The target is Rof, a transcriptional antiterminator from Pseudomonadota.

Target sequence: MSDYVPITCVDHDRLELAVLKRRKLYLRLRDGDGWTELDVLPLDVYTQAGAEWLRVITDGGREITLRLDSILEFREI

Starting nanobody, numbered sequentially rather than by an antibody scheme: QVQLQESGGGLVQAGGSLRLSCTTSGFTFSIQLVSWFRQAPGEEREFVGAINVKVHLLDYADSVKGRFTISRDNAKNTFYLQMNSLKTEDTAVYYCAASRKKLLYSRSEEDYGYWGQGTQVTVSS

The predicted pose of the binder on its target:
Amino acid sequence: MSDYVPITCVDHDRLELAVLKRRKLYLRLRDGDGWTELDVLPLDVYTQAGAEWLRVITDGGREITLRLDSILEFREI
Amino acid sequence: QVQLQESGGGLVQAGGSLRLSCTTSGFTFSIQLVSWFRQAPGEEREFVGAINVKVHLLDYADSVKGRFTISRDNAKNTFYLQMNSLKTEDTAVYYCAASRKKLLYSRSEEDYGYWGQGTQVTVSS
């Protein structure tokens, strides 16, 4: 069973557009009871195993994948 | 104390699939990272993939990207490694490992303080 809670369609569309436009994003990510921040270049948004994911490259050059419901806030930078 | 136990290893033909399980118990609330590593005979242990359980972040080694998937069963504290399109080069003892360090991700064995006993995966041609 997945505990994934879908984000809004508006936010999903904004992420897809950022991928298409090759726009860097600032992300605020849920981290337990707190949060953390990360700047990324989004590469893809996709659905897998009952959840939606954002594949990104960090400023350090590492490719990682983030579940969309862990993104508390994002904006173009 | 965190305890980890792998299961699901076995013999499989090349091109086949296998799912490994890692069951966690004990003081699991502080676990940040759960990773899979593997070691073939005569080789150093290598990183396979990791999940950050607080951020829901996935990191995969290039050699397995697209073929292996990490997931978890929130109801059972179990993490899975789904291995598809297996190759003979995937033959190894597979270990799950856990870290309490506040890192987004890590591929370094030294960052993982808790380890399972390992499960053998053998891919025959």
């Amino acid at each position: 069973m997945s505990d994934y809670v879908p984000i809004t369609c508006v936010d999903h569309d904004r992420l897809e557009l950022a991928v298409l436009k090759r726009r860097k994003l600032y992300l605020r990510l849920r981290d337990g009871d707190g949060w953390t921040e990360l700047d990324v270049l989004p590469l893809d948004v996709y659905t897998q195993a009952g959840a939606e994911w954002l594949r990104v490259i960090t400023d350090g050059g590492r490719e990682i994948t983030l579940r969309l419901d862990s993104i508390l806030e994002f904006r173009e930078i | 104390q965190v305890q980890l136990q792998e299961s699901g290893g076995g013999l499989v033909q090349a091109g086949g699939s296998l799912r490994l399980s890692c069951t966690t118990s004990g003081f699991t609330f502080s676990i940040q990272l759960v990773s899979w590593f593997r070691q073939a005979p005569g080789e150093e242990r290598e990183f396979v993939g990791a999940i950050n359980v607080k951020v829901h972040l996935l990191d995969y080694a290039d050699s397995v990207k697209g073929r292996f998937t990490i997931s978890r069963d929130n109801a059972k504290n179990t993490f899975y490694l789904q291995m598809n399109s297996l190759k003979t080069e995937d033959t190894a003892v597979y270990y799950c490992a856990a870290s309490r360090k506040k890192l987004l991700y890590s591929r370094s064995e030294e960052d993982y303080g808790y380890w399972g006993q390992g499960t053998q995966v053998t891919v025959s041609s």

Every structure and outcome here comes from a computer prediction, and nothing has been measured in a lab.

The first step is H56Q, in the binder's CDR2 loop. His56 lies against the target's Arg67, hydrogen bonding to it both backbone to backbone and through its side chain. The modelled interface deteriorates sharply, and the starting design remains the running best. Gln56 keeps the backbone pairing and still touches Arg67, but the side-chain hydrogen bond is gone. That loss may contribute, though the trouble could equally be the fit of a long, flexible side chain in place of a compact ring.

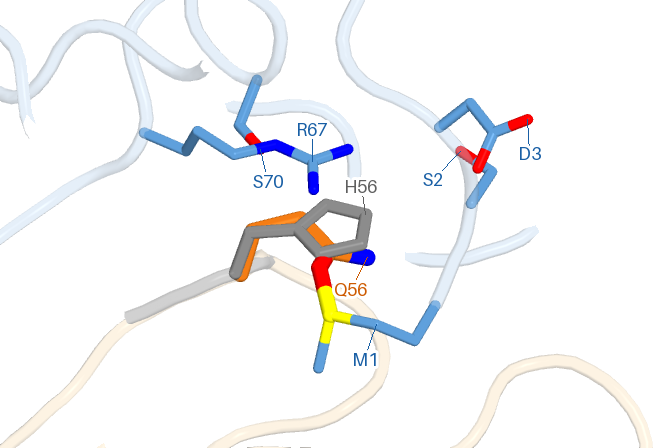
H56Q, with the old side chain in gray, the new one in orange, and target residues including Asp3, Arg67 and Ser70 in blue. The close-ups each come from a single predicted structure, whose polar contacts are dashed; only those that persist from model to model count as bonds in the text.

Next door, L57D replaces a leucine that rests on the target's Ile64 and Leu66. This makes the modelled interface much worse, and the substitution is dropped. The prediction cannot place the variant reliably, so there are no new contacts to read. A likely reason is that aspartate's charge is costly to bury against hydrophobic side chains.

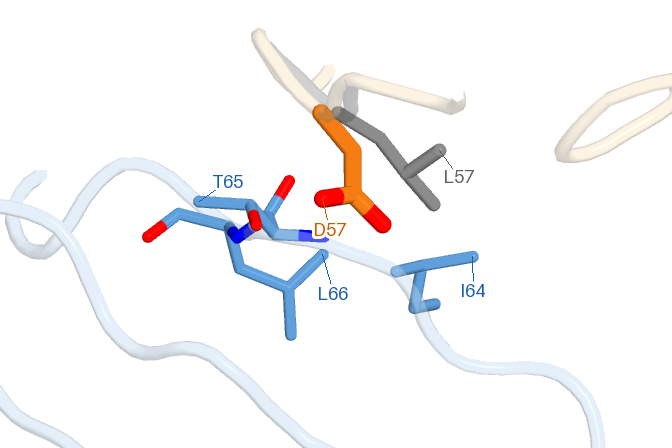
L57D laid onto the earlier design's pose, beside target residues Ile64, Thr65 and Leu66.

V55A shortens another CDR2 residue. Val55 touches the target's Leu29 and Asp31, while its backbone hydrogen bonds to Ser70. The modelled interface improves, and this variant becomes the running best. Ala55 keeps the backbone bond and gives up the valine's other contacts, while the binder's Leu104 gains a contact with the target's Thr36. Perhaps the smaller side chain lets the neighboring loops settle more comfortably against Rof.

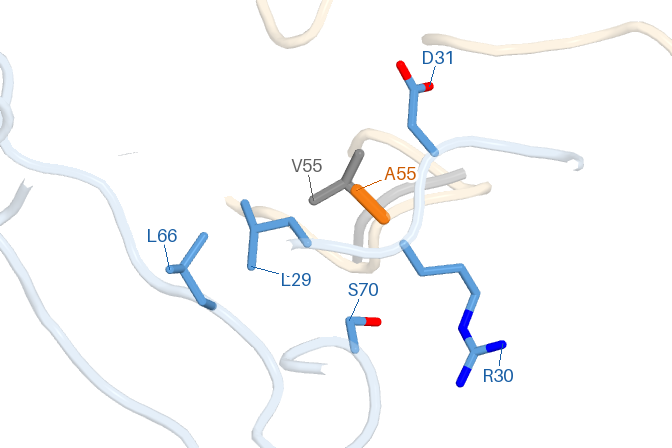
V55A among target residues Leu29, Asp31, Leu66 and Ser70.

With Ala55 carried forward, L104V changes the CDR3 leucine that now meets the target's Thr36 and Leu38. The result is a large deterioration in the modelled interface, so leucine stays. No dependable binding arrangement emerges for the variant. Valine is also hydrophobic, but it is shorter and branches right next to the backbone, a shape that may suit this surface poorly.

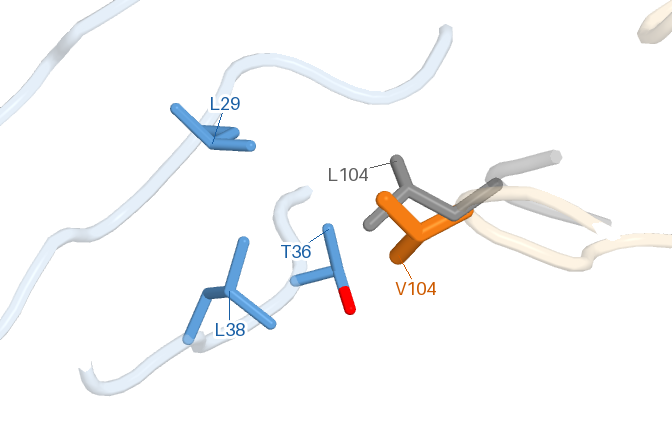
L104V with target residues Leu29, Thr36 and Leu38.

Back in CDR2, the next step is L58N. Leu58 leans on the target's Trp53 and forms a main-chain hydrogen bond with the backbone of Thr65. The modelled interface deteriorates badly, leaving the running best unchanged. The variant's position on Rof is uncertain. Asparagine could in principle make the same backbone bond, so the more plausible loss is the hydrophobic contact with the tryptophan ring.

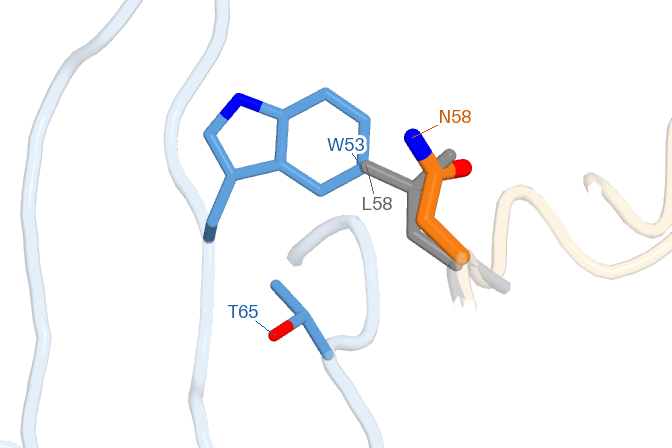
L58N superimposed on the earlier design's pose, with target residues Trp53 and Thr65.

R107Y alters a CDR3 arginine that touches the target's Arg62, putting positive charge close to positive charge. With tyrosine there, the modelled interface is far poorer, and Arg107 is retained. The prediction settles on no trustworthy complex, and the earlier contacts do not readily explain why. Arginines can stack their flat ends together despite their charge, or this one may help shape the loop. Either way, an apparent repulsion is not always safe to remove.

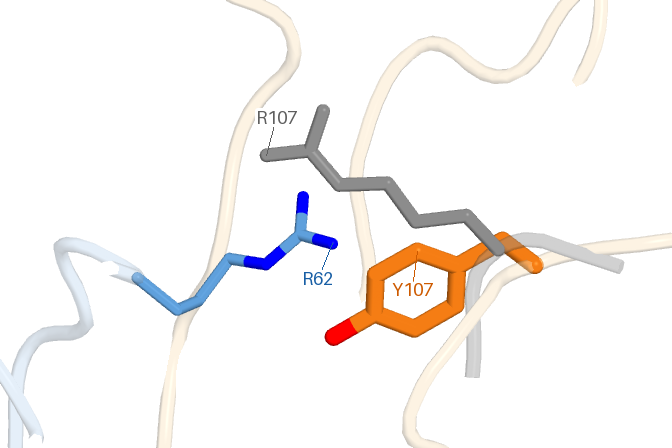
R107Y laid onto the earlier design's pose, next to the target's Arg62.

Y105D puts a negative charge into the same loop, where Tyr105 lies against the target's Arg62 and Ile64. The modelled interface deteriorates steeply, and the substitution is set aside. Asp105 only grazes Arg62, and contacts shift elsewhere. The binder's Lys102 gains a salt bridge to the target's Asp31, and the backbone of its Leu103 bonds to Arg62. Meanwhile, binder residues Gln32 and Ala55 lose their hydrogen bonds to Asp31 and Ser70, and Leu57 parts from Ile64. The tyrosine's broad ring probably helps hold the whole binder in position.

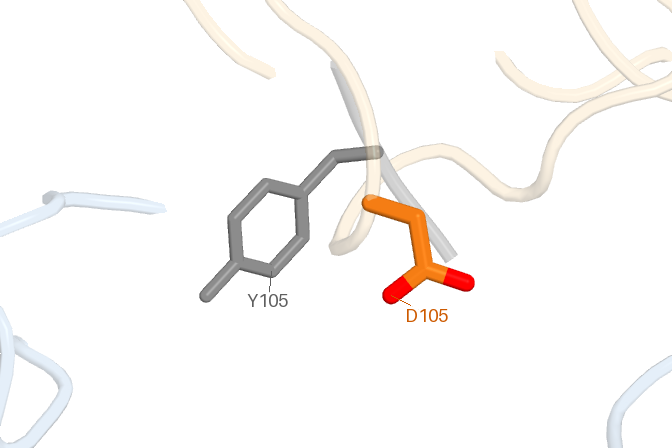
Y105D, with the old binder laid onto the new pose and no target residue near enough to draw.

L58S returns to the CDR2 leucine that touches the target's Trp53 and pairs with the backbone of Thr65. Here the modelled interface falls far below that of the running best, and the variant cannot be placed with any certainty. Serine and asparagine differ in size but are both polar, which supports the idea that Trp53 needs a substantial nonpolar partner.

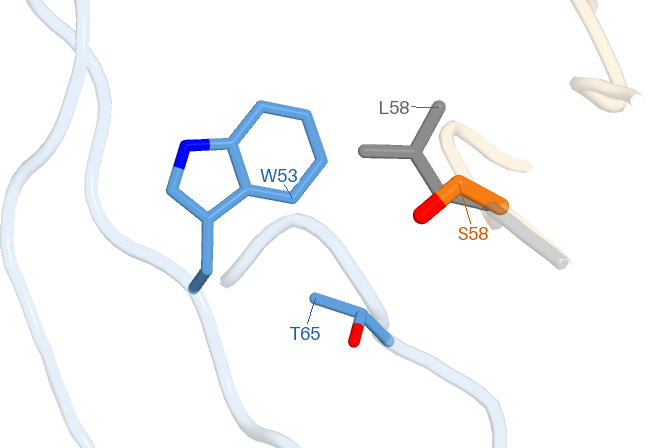
L58S overlaid on the earlier design's pose, near target residues Trp53 and Thr65.

Over in CDR1, Q32L replaces a glutamine that hydrogen bonds to the target's Asp31. The modelled interface deteriorates, so glutamine is kept. Leu32 makes no consistent contact with Rof. Its side chain cannot donate a hydrogen bond, and presumably has little to offer a carboxylate.

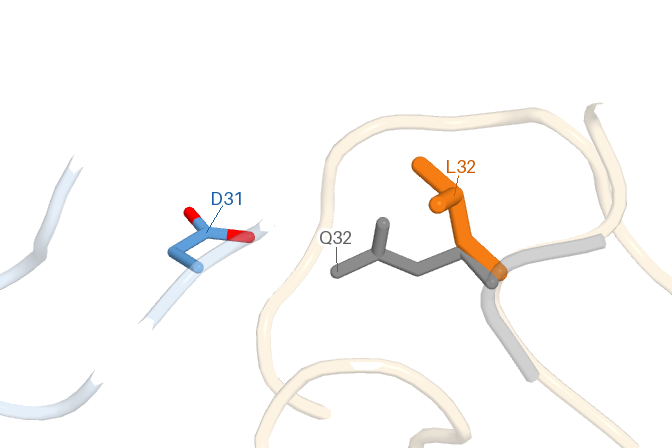
Q32L and the target's Asp31.

L57F brings an aromatic ring to the CDR2 position where leucine meets the target's Ile64 and Leu66. A severe deterioration of the modelled interface follows, and the running best stands. There is no reliable pose to inspect, but hydrophobicity alone is evidently not enough. The larger, rigid ring may not fit the available space.

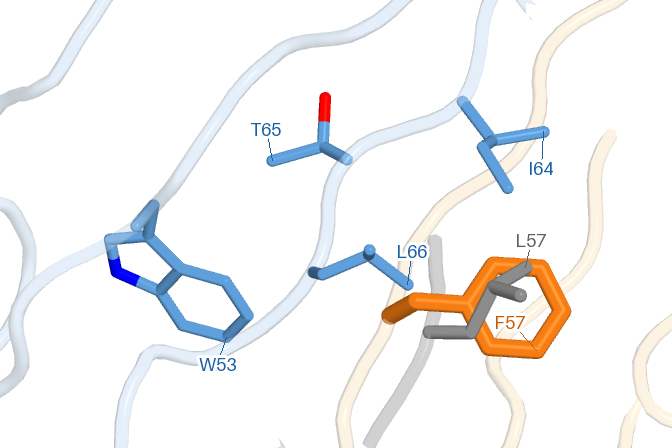
L57F with target residues Trp53, Ile64, Thr65 and Leu66.

L57I swaps that same leucine, still against Ile64 and Leu66, for its isomer. The modelled interface is essentially unchanged, and the running best keeps Leu57. Ile57 touches the same target residues, and the binder's Asp59 picks up a contact with Ile64. The site seems to accept different branching when size and aliphatic character are preserved.

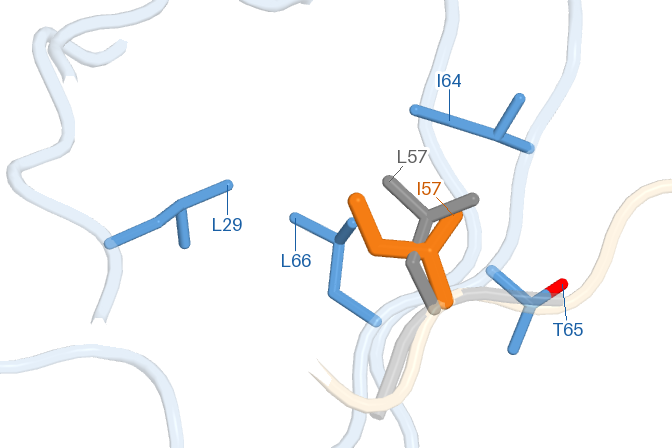
L57I beside target residues Leu29, Ile64, Thr65 and Leu66.

With L57Y, tyrosine takes the leucine's place over the target's Ile64 and Leu66. The modelled interface deteriorates greatly, and the substitution is discarded. As with phenylalanine, the prediction finds no convincing way to seat the binder. Taken together, the variants at this position suggest a snug hydrophobic site that accommodates neither a ring nor a negative charge.

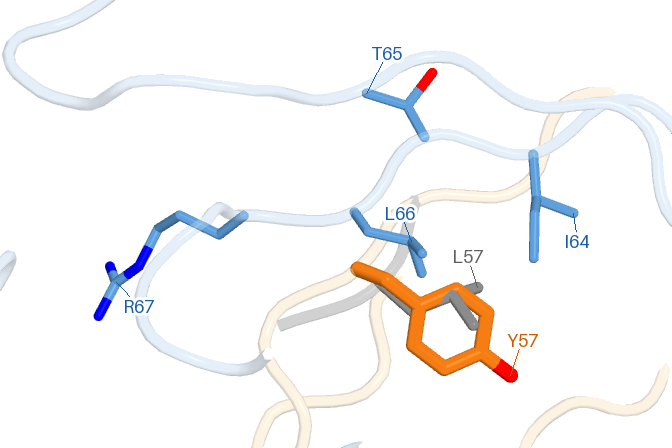
L57Y alongside the target's stretch from Ile64 to Arg67.

L104I makes the leucine-to-isoleucine swap in CDR3, where Leu104 contacts the target's Thr36 and Leu38. The modelled interface comes out much worse, so Leu104 stays. The variant has no well-defined placement. Isoleucine matches leucine in size but, like valine, branches at the first side-chain carbon. That points to shape or backbone preference as the likely problem, and shows that a swap tolerated at one position need not transfer to another.

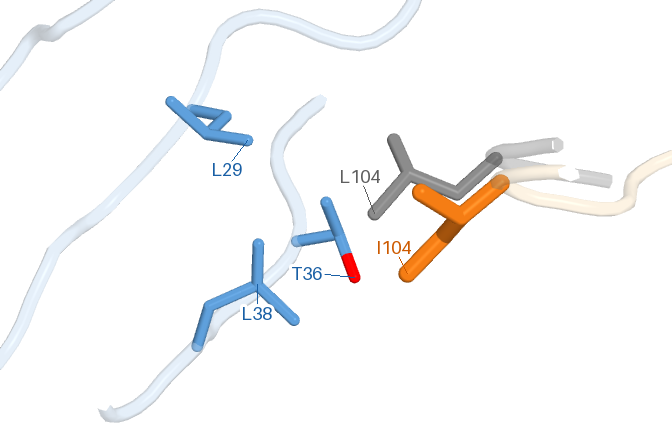
L104I near target residues Leu29, Thr36 and Leu38.

K54H changes a CDR2 lysine that sits against the target's Gly32. The modelled interface holds about steady, and the substitution is not carried forward. His54 touches Gly32 just as lysine does, suggesting that this contact depends little on a long, positively charged side chain.

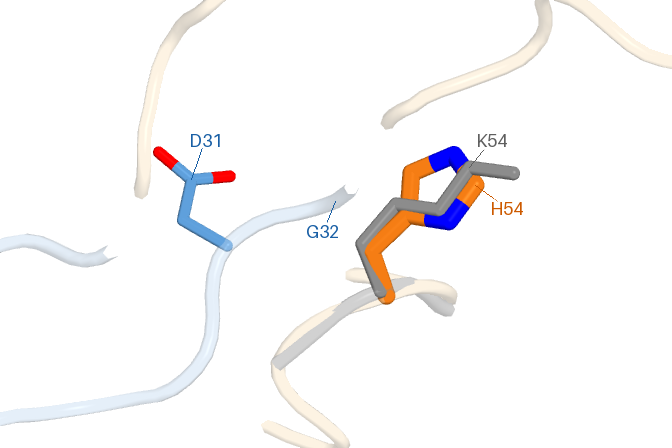
K54H with target residues Asp31 and Gly32.

Q32R revisits the CDR1 glutamine that hydrogen bonds to the target's Asp31. This improves the modelled interface, and Arg32 joins Ala55 in the running best. The arginine forms a salt bridge with Asp31, and the binder's Lys54 gains a backbone-to-backbone hydrogen bond with the target's Gly32. Arginine probably suits the spot because it keeps the hydrogen-bonding ability that leucine lacks and adds a complementary charge.

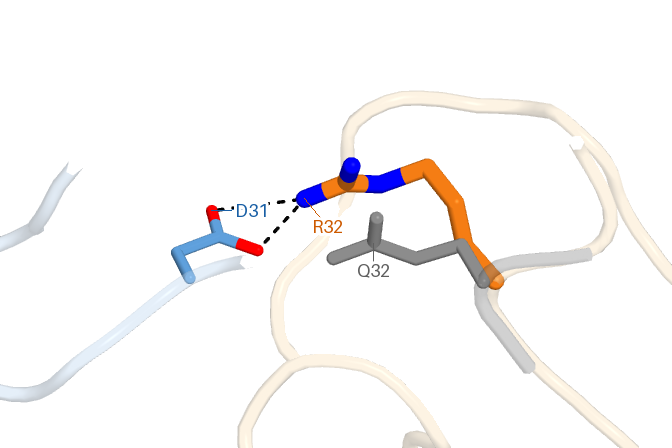
Q32R and the target's Asp31.

On that background comes H56N. In CDR2, His56 pairs with the backbone of the target's Arg67, rests against that residue, and now hydrogen bonds to Ser70 as well as Arg67. There is little change in the modelled interface, and histidine is retained. Asn56 preserves the backbone pairing, the contact with Arg67 and the bond to Ser70, losing only the side-chain bond to Arg67. That bond therefore looks dispensable here. Asparagine may fit better than glutamine because it is shorter, although the two are tested on different backgrounds, so the comparison is loose.

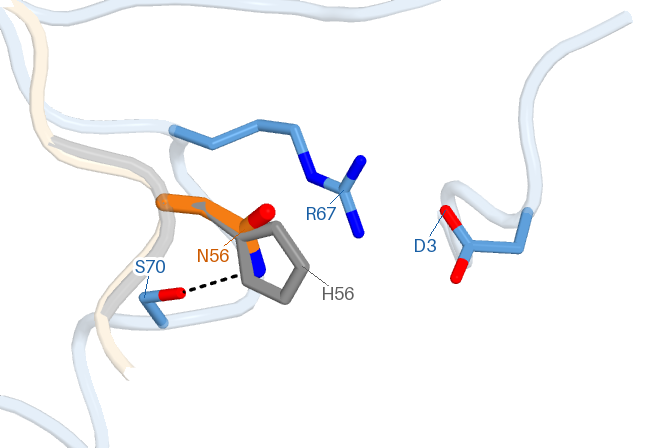
H56N among target residues Asp3, Arg67 and Ser70.

The best design overall is Q32R/V55A. Its modelled interface is far better than that of the starting nanobody, and the complex is predicted with confidence.

Final sequence: QVQLQESGGGLVQAGGSLRLSCTTSGFTFSIRLVSWFRQAPGEEREFVGAINVKAHLLDYADSVKGRFTISRDNAKNTFYLQMNSLKTEDTAVYYCAASRKKLLYSRSEEDYGYWGQGTQVTVSS

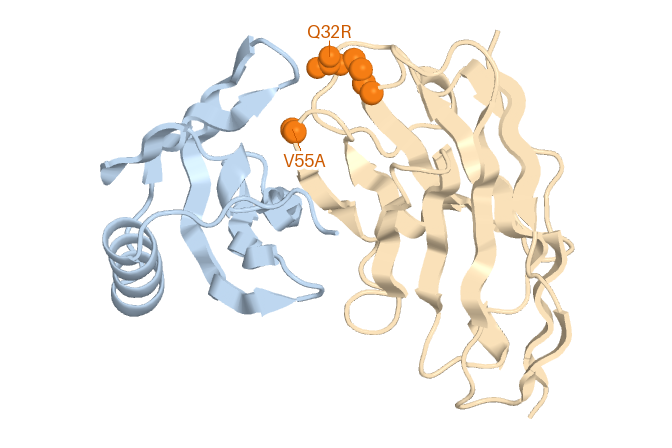
The whole final complex, with Rof in pale blue, the binder in pale orange and the Q32R/V55A side chains as orange spheres.

So what does Rof want from a binder? The predictions favor a CDR2 that runs along the target from Ile64 to Arg67, with binder positions 56 and 58 pairing backbone to backbone with Arg67 and Thr65. Position 57 does best with a medium aliphatic side chain, leucine or isoleucine, against Ile64 and Leu66, and position 58 with leucine against Trp53. Histidine or asparagine serves at 56, a small alanine is preferred to valine at 55, and 54 accepts lysine or histidine.

Around that core, the predictions favor arginine at binder position 32, facing the target's Asp31. In CDR3 they favor Leu104 against the target's Leu29, Thr36 and Leu38, Tyr105 over Arg62 and Ile64, and Arg107 beside Arg62 despite the shared charge. The framework's Lys65 also forms a salt bridge with the target's Glu63, though no step tests its importance.

The substitutions to avoid, by the same predictions, are aspartate at 57 or 105, small polar residues at 58, aromatic rings at 57, and valine or isoleucine at 104. Glutamine at 56, tyrosine at 107 and leucine at 32 are disfavored too. At the hydrophobic contacts in particular, this target appears to ask for a matching shape as well as matching chemistry.